Client: My target is a glycosyltransferase family 2 protein from Clostridium, possibly just one domain: LYMEKLVSIAIVNWNGEKYLYKCIKSLLNQNYKNIEIIVIDNDSTDNSVKIIEENFLDSIKLFRNKNTGYAD

My starting nanobody is: QVQLQESGGGLVQAGGSLRLSCAASGRTDSISLVAWFRQTPGKEREFVAAIFWRSGNPLYADSVKGRLTISRGNAKNTVSLQMNVLKPDDTAVYYCAALTFYDGRSDQYWGQGTQVTVSS

A model of the two together, with the target as the first chain:
Amino acid sequence: LYMEKLVSIAIVNWNGEKYLYKCIKSLLNQNYKNIEIIVIDNDSTDNSVKIIEENFLDSIKLFRNKNTGYAD
Amino acid sequence: QVQLQESGGGLVQAGGSLRLSCAASGRTDSISLVAWFRQTPGKEREFVAAIFWRSGNPLYADSVKGRLTISRGNAKNTVSLQMNVLKPDDTAVYYCAALTFYDGRSDQYWGQGTQVTVSS
Repeated sequence: LYMEKLVSIAIVNWNGEKYLYKCIKSLLNQNYKNIEIIVIDNDSTDNSVKIIEENFLDSIKLFRNKNTGYAD
Repeated sequence: QVQLQESGGGLVQAGGSLRLSCAASGRTDSISLVAWFRQTPGKEREFVAAIFWRSGNPLYADSVKGRLTISRGNAKNTVSLQMNVLKPDDTAVYYCAALTFYDGRSDQYWGQGTQVTVSS
């Protein structure tokens, strides 16, 4: 018995709200399931972050180009 | 929790090279990816390069293709950014950041930055 190798996928996103949902959905629907998906959001001003936070947070990892966790 | 410390910044002439290092401490077993960002005064911070912690697979912003190499460093729990053929436009504060994943939770942590200055 062999373990499947982990496949790591990164998406660099800037203002890609029109395409991001389909892109991530397509990756999550693949037959190969040992994957990790990281979206690096480069300070988008469109709905990109909202799309990820509302639909995909339990399936992918979001890396935002801002400090997180604490108020300014 | 993860703490990050950048080093290796400095002043260099155009065409020269620098190697930045990012040392991680704390719960480093939770790190999924380490990335470098840079920021010039008055401008937005921009993505430069990232490396997956486990696999070592790199990715790069288009703006730095062919000149920068990200890798795991020689020291334990370090990431290295080799910067070649430096241009004045590369002048910025370079920040190391880590994305962690543990028990279904993601967090991100940032270093304090290291200044890179490229003179003509």

How does it sit?

Consultant: It has no reliable predicted pose. All structures and outcomes here reflect a model's assessment of the interface, not laboratory measurement. Numbering runs sequentially along each chain, without an antibody scheme.

Client: What does the replacement S32D do in the binder's CDR1?

Consultant: Without a pose, S32 has no assignable contacts. Predicted affinity is higher, so S32D is kept. D32 forms a salt bridge with target K61, which probably outweighs repulsion from nearby target E36.

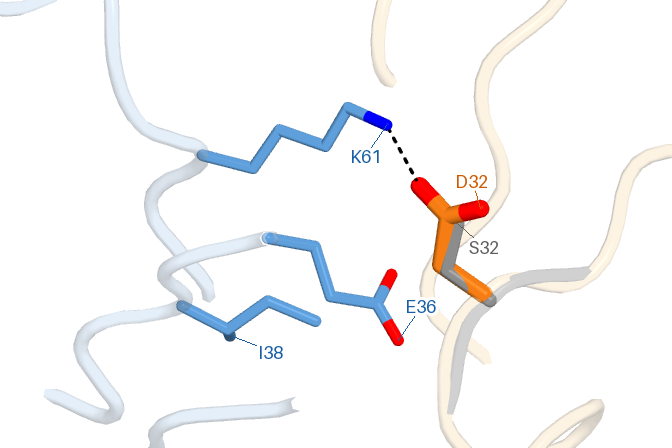
S32D, with the old side chain gray, the new one orange, and target E36, I38 and K61 blue. The close-ups each come from a single predicted structure, whose polar contacts are dashed; the discussion ignores those that don't recur across predictions.

Client: What about adding A35L/L59P?

Consultant: A35 in CDR1 rests against target F63, while L59 in CDR2 grazes target A10, V12 and I40. Predicted affinity is much higher, making this the best design so far. L35 retains the F63 contact, and P59 lies along target strand residues S8, I9 and A10. The pose shifts, bringing binder F37 onto target I40 and binder S55 into a hydrogen bond with target E36, which D32 no longer crowds. Better packing and less repulsion may both help, but neither replacement can be credited alone.

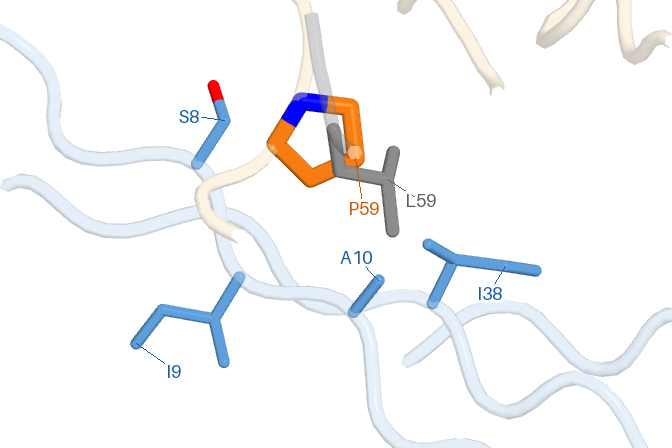
L59P near target S8, I9 and A10, with the old binder laid onto the new pose.

Client: And F52Y/N57I/A98S on top of that?

Consultant: In CDR2, F52 contacts target S8, E36, I37 and I38, and N57 hydrogen-bonds to target S8 and the L6 backbone. A98 in CDR3 brushes target F63. The variant has far lower predicted affinity and no dependable pose. Isoleucine cannot make asparagine's side-chain hydrogen bonds, though any of these replacements could contribute.

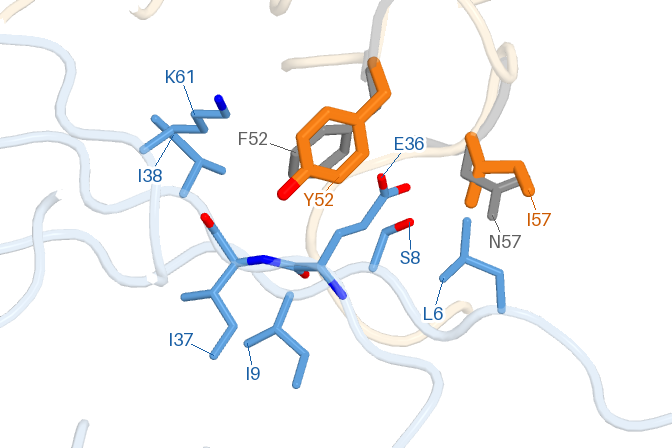
F52Y/N57I laid onto the earlier pose, near target L6, S8, E36 and I38.

Client: How does L35A/F52L/P59L fare?

Consultant: L35 touches target F63, F52 spans target S8 and E36 through I38, and P59 covers target S8 through A10. Predicted affinity is much lower. In a shifted pose, A35 has no stable contact, L52 keeps only S8, and L59 meets target A10 and V12. Reduced packing is a plausible cause.

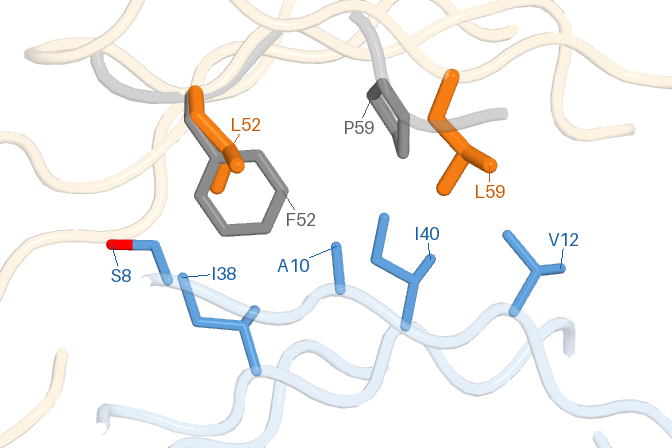
F52L/P59L near target S8, A10 and V12, with the old binder laid onto the new pose.

Client: What about Q108S in CDR3?

Consultant: Q108 lies against target F63 and R64, hydrogen-bonding to the latter's backbone. Serine gives far lower predicted affinity, and the pose becomes uncertain. It may be too short to preserve those contacts.

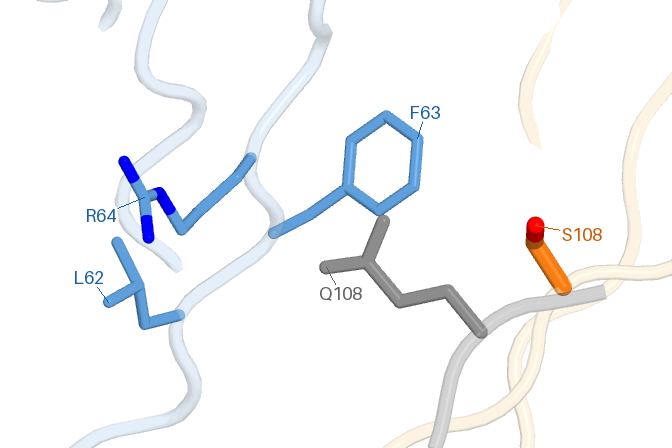
Q108S beside target L62, F63 and R64.

Client: And F52V/P58T?

Consultant: F52 bridges the target strands carrying S8 and I38, while P58 skims S8. Predicted affinity is lower. The binder shifts, V52 reaches only I38, T58 makes no lasting contact, and binder Y60 loses its backbone hydrogen bond to S8. Valine probably cannot span what the ring does.

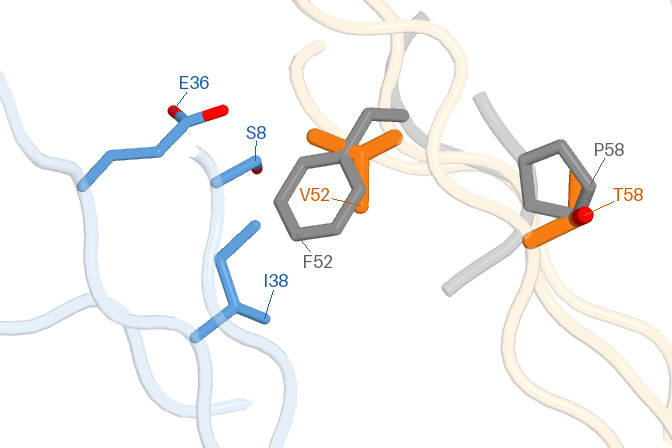
F52V/P58T near target S8, E36 and I38, with the old binder laid onto the new pose.

Client: What happens with L35F/L99V?

Consultant: Both leucines touch target F63, and L99 in CDR3 also meets target K61. Predicted affinity is much lower, with no trustworthy pose. Enlarging one side chain and shortening the other may spoil the fit around F63.

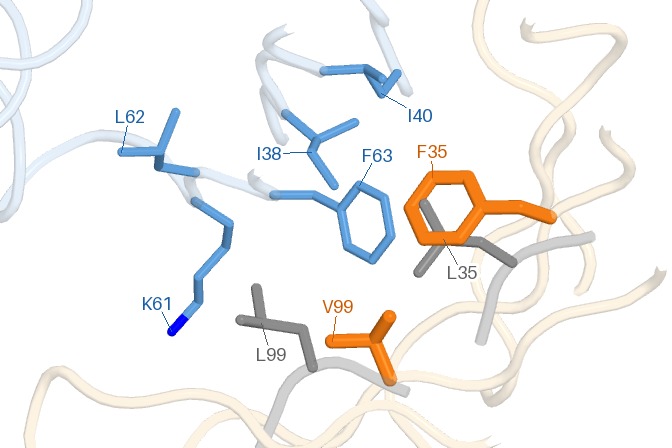
L35F/L99V near target I40, K61 and F63.

Client: How about Q108L?

Consultant: This replaces the glutamine contacting target F63 and R64. Predicted affinity comes out far lower, and the placement is unresolved. Leucine's side chain cannot hydrogen-bond to R64, which may matter in this design.

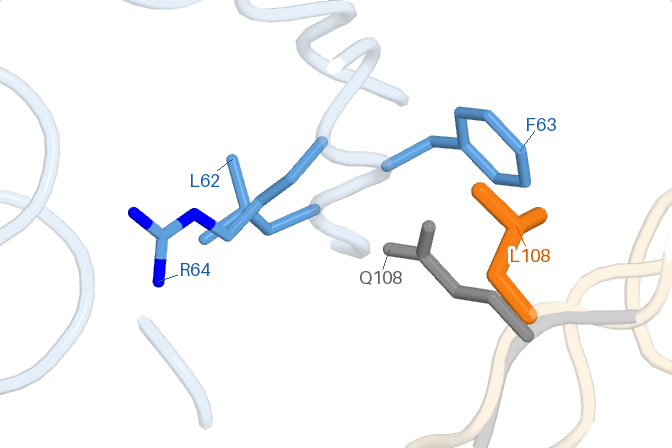
Q108L laid onto the earlier pose, beside target L62, F63 and R64.

Client: And L35I?

Consultant: L35 sits against target F63. With its isomer, predicted affinity is much lower. I35 reaches target I40 as well as F63, but the pose moves, separating binder F37 from I40 and breaking binder S55's bond to target E36. Branching nearer the backbone may disturb the surrounding fit.

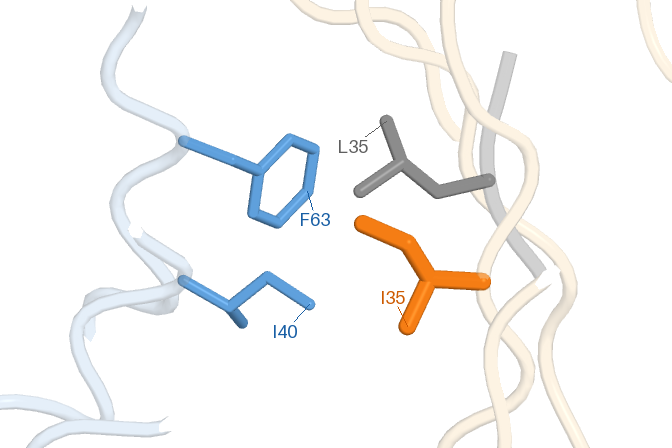
L35I beside target I40 and F63.

Client: What does F52L do alone?

Consultant: It removes the ring covering target S8 and E36 through I38. The result is far lower predicted affinity and no settled pose, suggesting that hydrophobicity cannot substitute for a broad, flat ring.

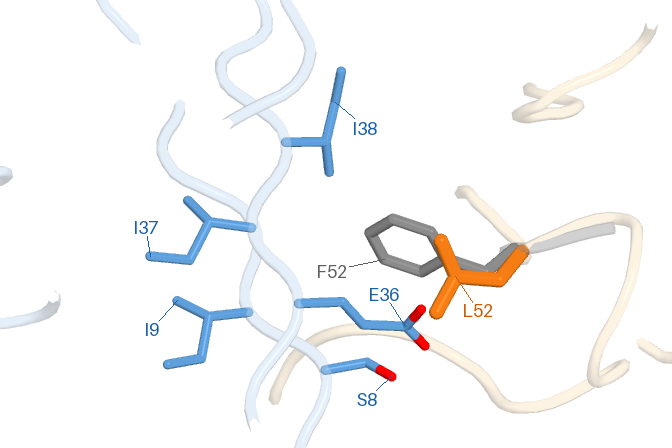
F52L laid onto the earlier pose, near target S8, E36, I37 and I38.

Client: And Q108G?

Consultant: The side chain meeting target F63 and R64 goes entirely. Predicted affinity is much lower, without a reliable pose. Lost contact and a more flexible loop could both contribute.

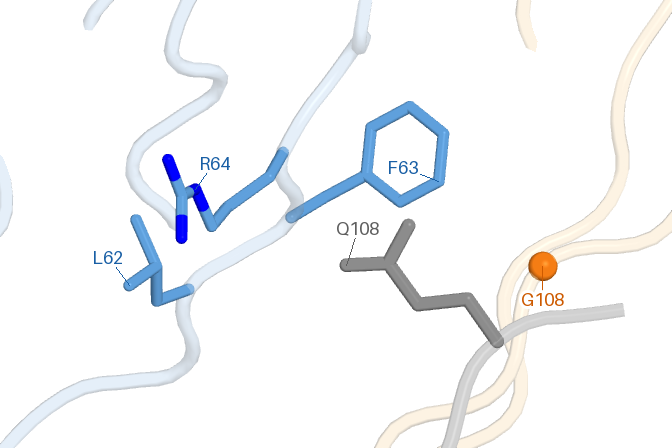
Q108G beside target L62, F63 and R64.

Client: What about L35F by itself?

Consultant: A ring replaces the leucine against target F63. Predicted affinity is far lower and no clear pose emerges. Phenylalanine is probably too bulky here. The best design so far remains S32D/A35L/L59P.

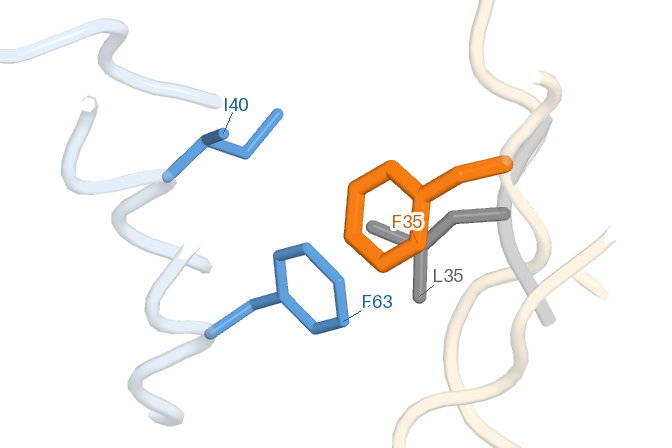
L35F beside target I40 and F63.

Client: How does L33V/D103N/Q108S compare?

Consultant: L33 in CDR1 contacts target I38 and K61, D103 in CDR3 has no consistent partner, and Q108 meets target F63 and R64. Predicted affinity is higher, and all three carry forward. V33 keeps I38, S108 keeps F63, and N103 still lacks a partner. Binder R45 gains a backbone hydrogen bond to target N67, and binder F52 reaches K61. Since Q108S alone is harmful, one or both companions apparently change its effect, though the contacts do not explain how.

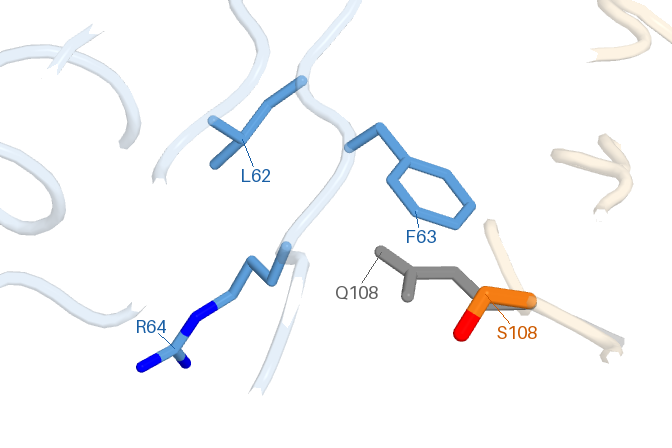
Q108S beside target L62, F63 and R64.

Client: What if P59L now restores the starting leucine?

Consultant: P59 lies along target S8, I9 and A10. The variant has higher predicted affinity and becomes the best design so far. L59 covers the same residues, while binder L35 gains target I40 and binder L99 gains target L62, although some contacts from the binder's R45 and F47 disappear. Closer hydrophobic packing may explain the gain, and proline is evidently dispensable in this design.

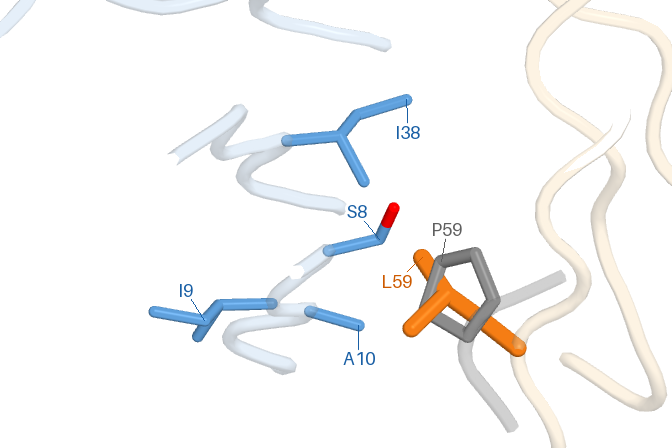
P59L near target S8, I9, A10 and I38.

Client: And F52L in this setting?

Consultant: F52 now touches target S8, E36, I38 and K61. Predicted affinity is much lower, with no dependable pose, so the ring seems necessary here too.

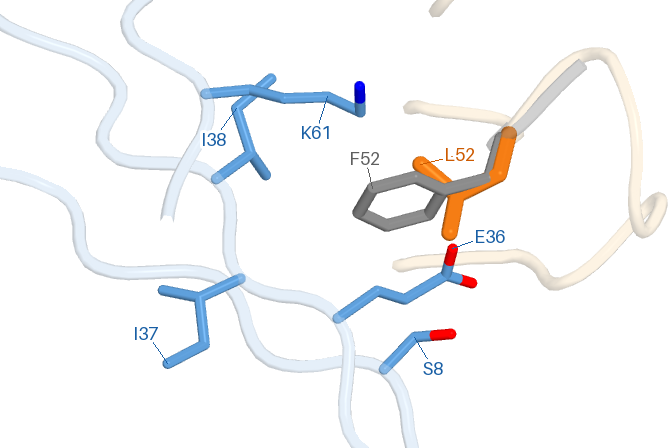
F52L laid onto the earlier pose, near target S8, E36, I38 and K61.

Client: What about D32W/L99Y?

Consultant: D32 pairs with target K61's charge, and L99 lies across target K61, L62 and F63. Together they give far lower predicted affinity. W32 touches K61 without a salt bridge, and Y99 keeps K61 and L62 but misses F63. Either loss could be responsible.

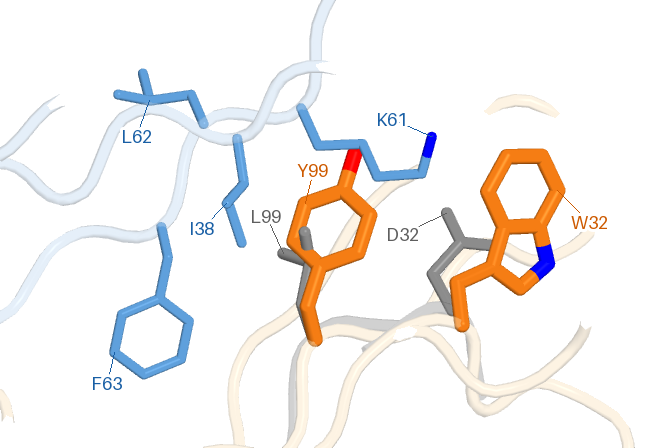
D32W/L99Y near target I38, K61, L62 and F63.

Client: And N57L?

Consultant: N57 hydrogen-bonds to target S8 and the L6 backbone. Predicted affinity is lower. L57 rests against both, and binder P58 gains a backbone hydrogen bond to S8, but these apparently do not repay the lost polar contacts.

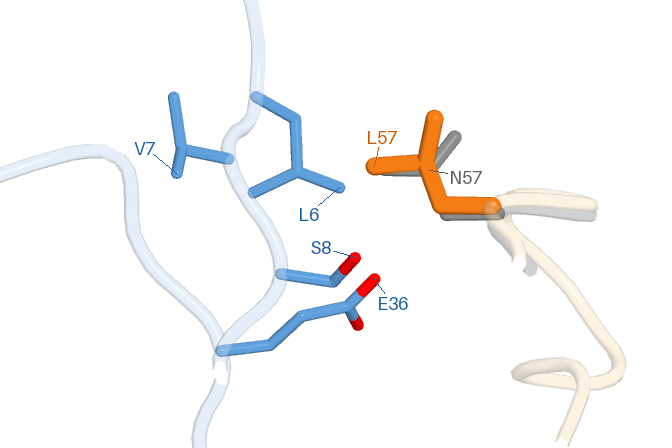
N57L near target L6, V7, S8 and E36.

Client: Which design is best overall?

Consultant: The one carrying S32D/L33V/A35L/D103N/Q108S, with a confidently modelled interface and much higher predicted affinity than the start: QVQLQESGGGLVQAGGSLRLSCAASGRTDSIDVVLWFRQTPGKEREFVAAIFWRSGNPLYADSVKGRLTISRGNAKNTVSLQMNVLKPDDTAVYYCAALTFYNGRSDSYWGQGTQVTVSS

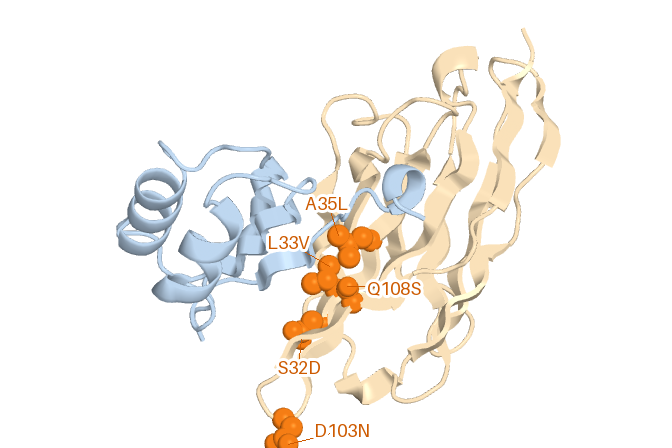
The final complex, with the target pale blue, the binder pale orange, and side chains differing from the start as orange spheres.

Client: So what does this target want from a binder?

Consultant: The predictions favor hydrophobic cover over its strands. Binder L35, L99 and framework F37 and W110 surround target F63, binder F52 and V33 cover target I38, and binder L59 follows target S8 through A10. Around that packing, they favor an acidic side chain at binder position 32 for target K61, and a hydrogen-bonding asparagine at 57 for target L6 and S8.

Shape matters too. The predictions favor leucine at binder position 35 over isoleucine or phenylalanine, and phenylalanine at 52 over smaller aliphatic side chains. They disfavor leucine at 57 and every lone replacement tried at Q108, where serine is favored only alongside L33V/D103N.